Mutating a minibinder against a phage antirepressor protein

The target was the phage antirepressor KilAC domain-containing protein from Alistipes putredinis.

Target sequence: MVVKENDSPEIIMARALQIANETIERSKQRVQILEGENSHLQEQNRILAPKAQYTDEVLQSTSTYTLTQIAHDLGLRSVHALTRILMEKKMLYRQSGQWQPTAKVADKGYFDTRTAKFVKSDNTIGTSMTTVITESGRQFLHSLIGKEVSL

Starting binder: SLLDYLDIALIVLIAIGATKKQIKRIKKLIKKIRKNEETEKDEDEFYELGDEAFRASGAPDEDLDQFTNQLSDFFELLARERKLAAAQ

Modelled complex:
């Protein structure tokens, strides 16, 4: 990775995260080949959605919470602790680098999506969708997880 | 190689302003991971240090989520890669 000394910390962080993603994806494909998995399972083109010029103001009009906010509201020491619990309870799964609700909870209104902006490796602005939790989801998770879970 | 991710993760933590104490602890964890000596508690500590550093920096929560997801993918792939190597 090449870091220019005049880049802001935000740009350096964004570039590092993008390169990390590329490193992970290359390794994932190589591991799948070595395991004998069909490469046909790879995602369609990395371009997931049209480059619509969505704005953030449309998505900020509701009471939604990040996974990080909910993890800390529940007293968990990391957002990973939350997502591990939700995977174990069959409420979330990962697909294409994104958290997705399972069929059991998809129609409950607990989850939504939020658009986020990031700096691509070519220094242009990209957008991505991230899964967030609604107020009803927050209340449900507090009811479900607010009791301590022994491991 | 997949282990190159560890150097990139360190760069991310430095860039968001992780403290010298946090960076020292992450470097120790990275050294254990390179030697195939990390425990599940070591992995948990990596997540917690990342969470701590990102929250202190004021970075958007979405960036912490991205970092956490990448780290999770890394540990999963590392385990799979090690299993393949051991089967040979």
């Amino acid at each position: 990775m090449v870091v220019k000394e005049n880049d802001s910390p935000e740009i350096i962080m964004a570039r590092a995260l993008q390169i990390a993603n590329e490193t992970i994806e290359r390794s994932k494909q190589r591991v799948q080949i070595l395991e004998g998995e069909n490469s046909h399972l790879q995602e369609q083109n990395r371009i997931l959605a049209p480059k619509a010029q969505y704005t953030d103001e449309v998505l900020q009009s509701t009471s939604t919470y990040t996974l990080t906010q909910i993890a800390h509201d529940l007293g968990l020491r990391s957002v990973h602790a939350l997502t591990r619990i939700l995977m174990e309870k069959k409420m979330l799964y990962r697909q294409s680098g994104q958290w997705q609700p399972t069929a059991k909870v998809a129609d409950k209104g607990y989850f939504d999506t939020r658009t986020a902006k990031f700096v691509k490796s070519d220094n242009t602005i990209g957008t991505s969708m991230t899964t967030v939790i609604t107020e009803s989801g927050r209340q449900f998770l507090h009811s479900l997880i607010g009791k301590e879970v022994s491991l | 190689s997949l282990l190159d991710y560890l150097d990139i993760a360190l760069i991310v933590l430095i860039a968001i302003g992780a403290t010298k104490k946090q960076i020292k602890r992450i470097k120790k964890l990275i050294k254990k991971i390179r030697k195939n000596e990390e425990t599940e508690k070591d992995e948990d500590e990596f997540y917690e240090l990342g969470d701590e550093a990102f929250r202190a920096s004021g970075a958007p929560d979405e960036d912490l989520d991205q970092f956490t997801n990448q780290l999770s993918d890394f540990f999963e792939l590392l385990a799979r890669e090690r299993k393949l190597a051991a089967a040979q």

All structures and binding changes described here were computed from predicted interfaces, and none was measured.

Round 1. Under the binder mutations Asp51 to Asn and Leu77 to Lys, the interface was predicted to become far weaker. Asp51, in helix 3, had hydrogen-bonded to target His72 and the Val79 backbone. Leu77, in helix 4, had rested against target Ile24, Ser27, Lys28 and Val31. The variant could not be placed reliably. A charge on that largely nonpolar patch, beside another lysine, may have been costly, but the mutations were not tested separately.

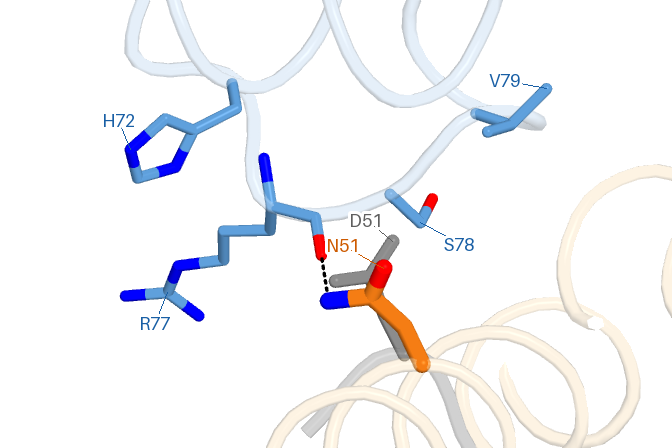
Asp51 to Asn near target His72, Ser78 and Val79, with the old side chain gray, the new one orange and target residues blue. Throughout, dashed lines are the polar contacts of just the one model drawn; a bond that most other predictions lack is treated as absent in the text.

Round 2. Ser1 to Arg left predicted engagement comparable to the starting design, still the current lead. The serine had only grazed target Thr23 and Ser27, and the arginine found no lasting partner. This end of the binder probably contributed little.

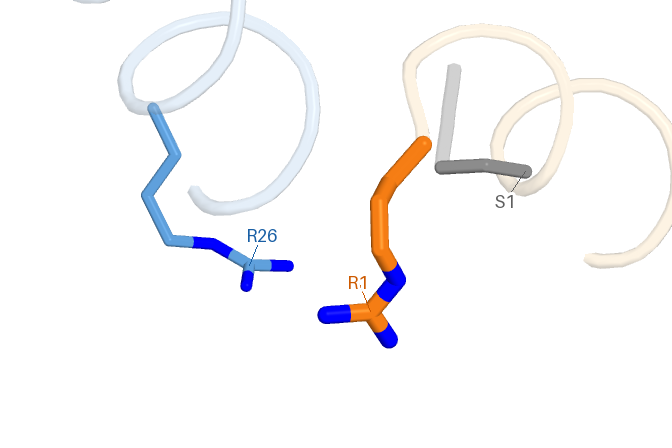
Ser1 to Arg, shown with target Arg26.

Round 3. When Val12 to Leu and Asp44 to Tyr were introduced, the modelled complex was about as tight as before. In helix 1, leucine kept valine's contacts with target Ala16 and Leu17 and also reached Met13, although binder Ala15 lost touch with that methionine. Tyr44 traded a salt bridge with target Arg84 for a hydrogen bond and packing against it and His80. These exchanges may have balanced out, and neither mutation was kept.

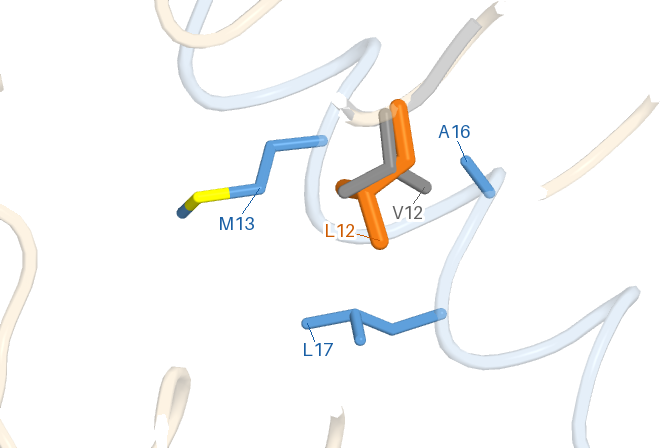
Val12 to Leu beside target Met13, Ala16 and Leu17.

Round 4. With Ile8 to Asp and Arg80 to Trp, the predicted interface became neither stronger nor weaker. Asp8 lost target Ala16, stayed against Ile19 and Ala20, and hydrogen-bonded to Thr23. Trp80 still touched target Val31 and Glu35 but gave up arginine's salt bridges to Glu35 and Glu37. Each site apparently tolerated very different chemistry, and the current lead stood.

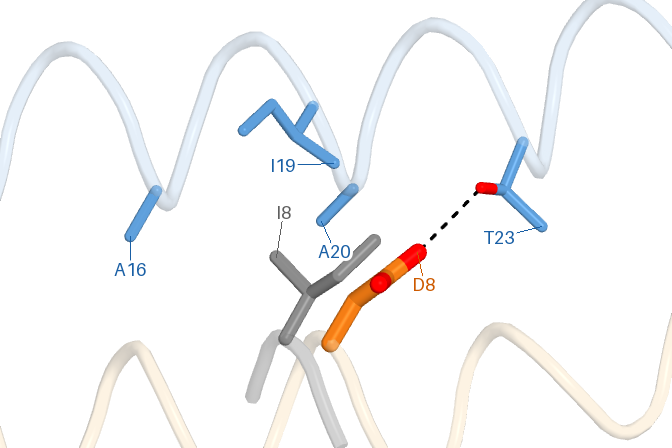
Ile8 to Asp among target Ala16, Ile19, Ala20 and Thr23.

Round 5. The effect of Asp63 to Leu and Asp73 to Thr on computed binding was negligible. Leu63 added target Leu17 to the existing Met13 contact. Thr73 stayed against target Ile24 and replaced a salt bridge to Arg94 with a hydrogen bond, while binder Glu76 formed a salt bridge to that arginine. This handover may explain why losing the charge was tolerated. The pair was not retained.

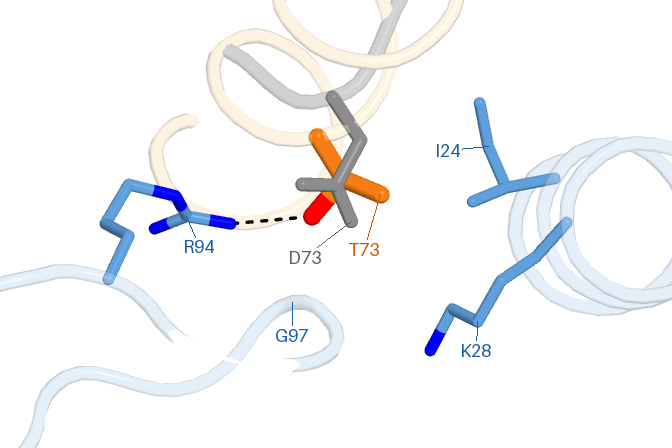
Asp73 to Thr, with target Ile24, Lys28, Arg94 and Gly97.

Round 6. When Tyr47 to Ser, Thr68 to Met and Gln70 to Val were introduced, the predicted complex was far weaker. Binder Tyr47 had leaned on target His80, binder Thr68 on target Val79 and His80, and Gln70 had hydrogen-bonded to the target's Leu17 backbone. No dependable pose emerged. Removing a ring, lengthening a packed side chain and losing a hydrogen-bond donor could each have hurt, and the set was dropped.

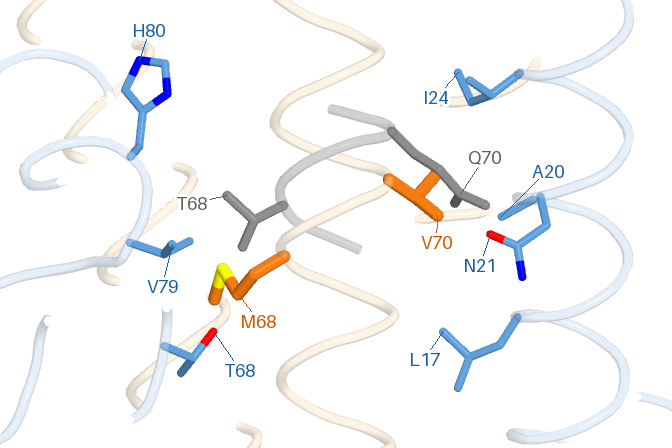
Gln70 to Val and Thr68 to Met, with target Leu17, Ala20, Val79 and His80 among the residues drawn.

Round 7. Under Gln66 to Met and Ser72 to Glu, the interface was predicted to become stronger, and this variant became the current lead. Both sat in helix 4. Methionine, like glutamine, lay against target Leu17, but offered a more nonpolar surface. Ser72 had scarcely reached the target, whereas glutamate hydrogen-bonded to its His80 and Thr83 and packed against Arg94 and Trp99. A longer, acidic side chain plausibly suited this cluster of hydrogen-bond donors, though methionine may have shared the credit.

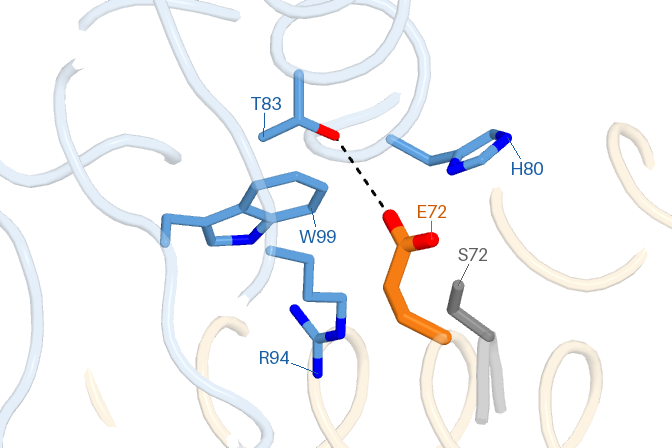
Ser72 to Glu, with target His80, Thr83, Arg94 and Trp99.

Round 8. Leu64 to Asn greatly improved predicted engagement and was carried forward. In the current lead, this helix 4 leucine had only brushed target Thr68, His72 and Val79. Asparagine hydrogen-bonded to target Thr68. Nearby, binder Asp61 gained a backbone hydrogen bond to the same threonine, and Glu62 settled against target Thr66. This single mutation suggested that a small polar partner seated this stretch of the binder better than loose hydrophobic bulk.

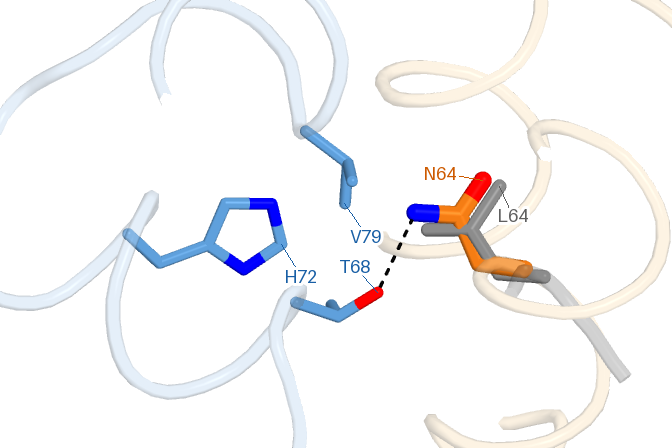
Leu64 to Asn beside target Thr68, His72 and Val79.

Round 9. When Ile8 to Glu, Asp61 to Asn and Asp73 to Thr were introduced, the modelled complex was tighter, and all three entered the current lead. Glu8 left target Ala16, which binder Ile11 picked up, and hydrogen-bonded to target Thr23. Asn61 lost target Gln69 but kept Thr66 and the backbone hydrogen bond to Thr68. Thr73 again hydrogen-bonded to target Arg94. Similar changes at binder positions 8 and 73 had brought no gain in rounds 4 and 5, so the contacts did not single out a cause.

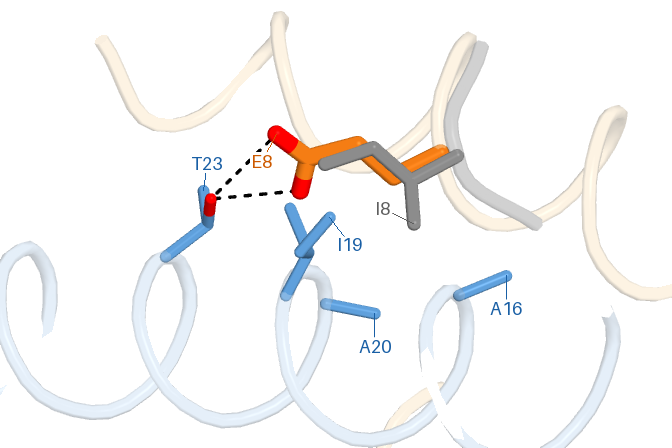
Ile8 to Glu among target Ala16, Ile19, Ala20 and Thr23.

Round 10. Under Tyr5 to Ser and Asp65 to Trp, the computed interface became far weaker, and the pair was discarded. Tyr5 had covered target Ala20 and Ile24. Asp65 had hydrogen-bonded to target Thr68 and to the backbone of Leu67 and Thr68. The variant's position on the target was uncertain. Serine was probably too small to replace the ring, and tryptophan too bulky and poorly equipped to replace those bonds.

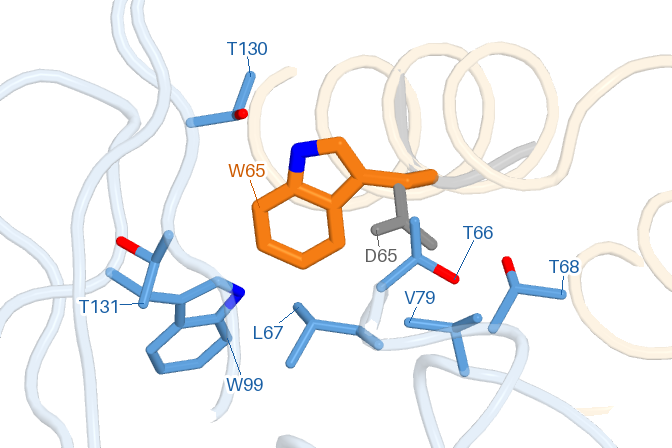
Asp65 to Trp, laid onto the earlier design's pose, with target Thr66, Leu67, Thr68 and Trp99 among the residues drawn.

Round 11. Leu2 to His, Ile11 to Phe and Glu62 to Asp gave predicted engagement comparable to the current lead and were not kept. His2 still touched target Ser27, Phe11 added target Met1 to its Ala16 contact, and Asp62 lost target Thr66 while preserving the salt bridge to Arg114. Binder Glu8 also lost its hydrogen bond to target Thr23. The replacements seemed to do much the same work as the originals.

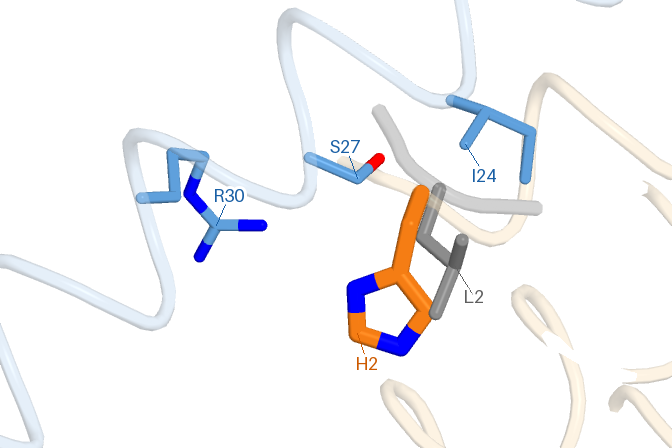
Leu2 to His near target Ile24, Ser27 and Arg30.

Round 12. When Tyr47 to Glu, Arg55 to Ser and Asn61 to Lys were introduced, the predicted complex was far weaker, so none was retained. All three positions lost steady contact: 47 with target His80, 55 with target His72, and 61 with target Thr66 and Thr68. Binder Asp44 and Glu48 also lost contacts with target Arg84 and Arg77. Much of helix 3 apparently loosened, though no single mutation could be blamed.

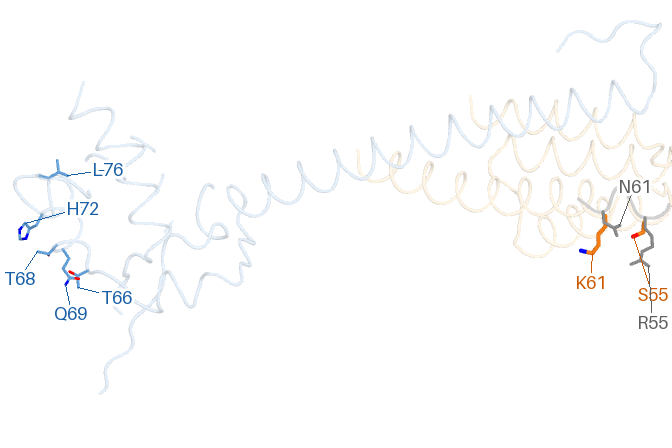
Asn61 to Lys and Arg55 to Ser, with target Thr66, Thr68, Gln69, His72 and Leu76.

Round 13. With Glu8 to Ile, Tyr47 to Phe and Asp63 to Ala, the modelled interface became neither stronger nor weaker, and the current lead remained. Ile8 regained target Ala16 at the expense of Thr23, and Ala63 kept target Met13 but lost Leu17. Phe47 lay against target His80 as tyrosine had. Beside rounds 6 and 12, this hinted that the ring mattered more than its hydroxyl, although other mutations accompanied every test.

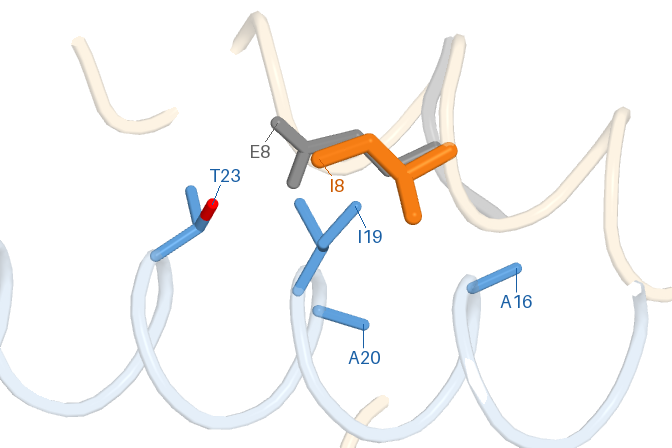
Glu8 to Ile among target Ala16, Ile19, Ala20 and Thr23.

Round 14. Asp51 to Gly had little effect on predicted engagement and was not adopted. Glycine gave up the hydrogen bonds to target His72 and the Val79 backbone, along with the Ser78 contact. Perhaps those bonds only repaid the cost of stripping water from the aspartate. This pointed toward Leu77 to Lys as the trouble in round 1, although that round used asparagine at 51 and an earlier design.

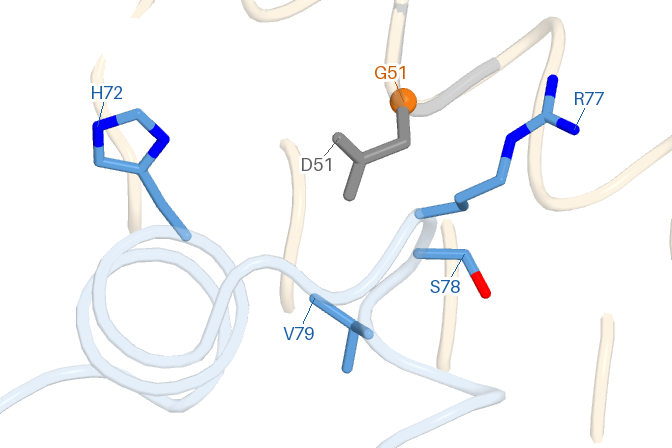
Asp51 to Gly beside target His72, Arg77, Ser78 and Val79.

Round 15. When Glu8 to Ala, Glu62 to Asp and Asp65 to Pro were introduced, the computed complex was far weaker, and the set was dropped. No trustworthy pose remained for comparing contacts. Position 8 had accepted varied residues, and Asp62 had been tolerated in round 11, making Pro65 the likeliest cause. Proline could not reproduce aspartate's side-chain bonds around target Leu67 and Thr68, and may have distorted helix 4.

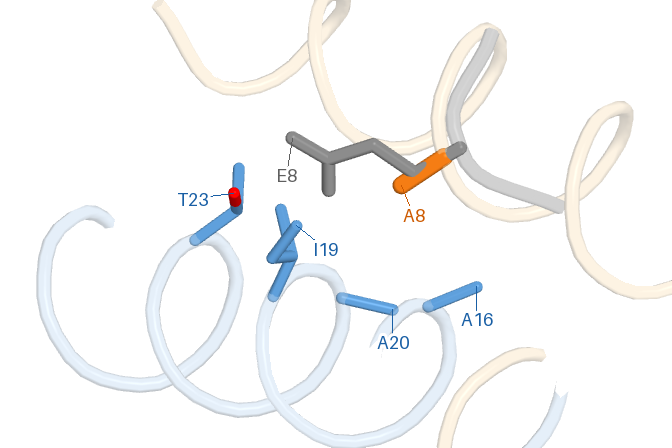
Glu8 to Ala among target Ala16, Ile19, Ala20 and Thr23.

Round 16. Under Asp65 to Ala, the interface was predicted to become weaker, and aspartate stayed. Alanine kept only a backbone hydrogen bond to target Thr68 and lost the contacts with Thr66 and Leu67. Binder Asn64 also lost its bond to target Thr68, although Asn61 gained one to target Gln69. Aspartate probably suited this spot because a target helix began there, exposing backbone NH groups that a carboxylate could cap.

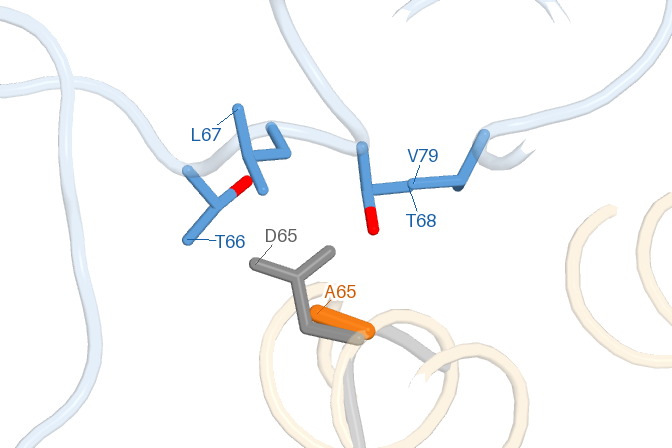
Asp65 to Ala, with target Thr66, Leu67, Thr68 and Val79.

Round 17. Ser1 to Glu and Asp4 to Glu left predicted engagement comparable to the current lead and were not kept. Glu1, like serine, only skimmed target Thr23 and Ser27. Glu4 came near target Arg26 as well as Thr23, but made no firm contact. Both probably lay too far out for their charges to help.

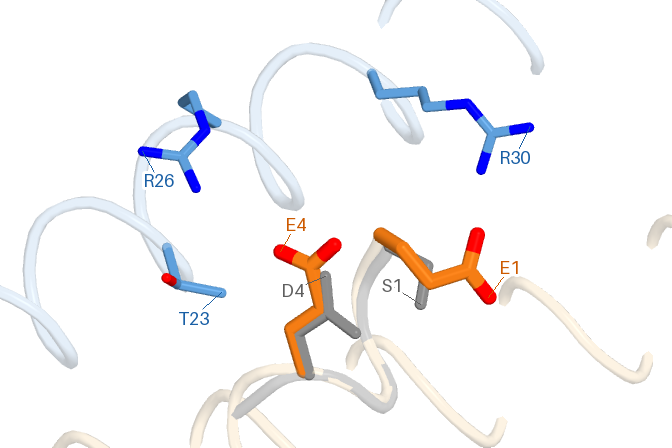
Ser1 to Glu and Asp4 to Glu near target Thr23, Arg26 and Arg30.

The best design overall came from round 9 and was predicted, with a confidently modelled interface, to bind far better than the start. It carried Ile8 to Glu, Asp61 to Asn, Leu64 to Asn, Gln66 to Met, Ser72 to Glu and Asp73 to Thr.

Final binder: SLLDYLDEALIVLIAIGATKKQIKRIKKLIKKIRKNEETEKDEDEFYELGDEAFRASGAPNEDNDMFTNQLETFFELLARERKLAAAQ

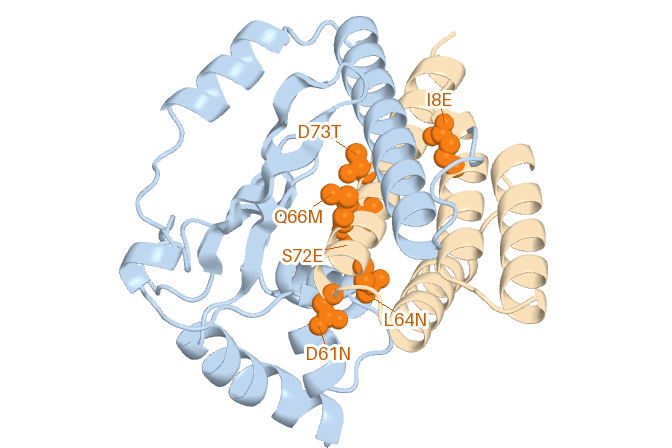
The whole final complex, with the target pale blue, the binder pale orange and side chains that differ from the start as orange spheres.

The predictions most clearly favored small polar side chains facing target Thr66 to Thr68: asparagine at binder position 64 and aspartate at 65, each supported by a single mutation. Less directly, they favored glutamate at binder 72, reaching target His80, Thr83, Arg94 and Trp99, and an aromatic ring at binder 47 against target His80. Along the target helix from Met13 to Val31, the favored design placed largely nonpolar side chains at binder positions 5, 12, 16, 66, 67 and 77, though none was tested alone.

Binder positions 1, 4, 8, 51 and 63 appeared permissive, and extra contacts there did not reliably improve predicted binding. The predictions argued against leucine at binder 64 and against losing the aspartate at 65. On the less certain evidence of combined mutations, they also disfavored lysine at binder 77, removing the rings at 5 and 47, and replacing binder Arg55, Asn61, Thr68 or Gln70 with dissimilar side chains.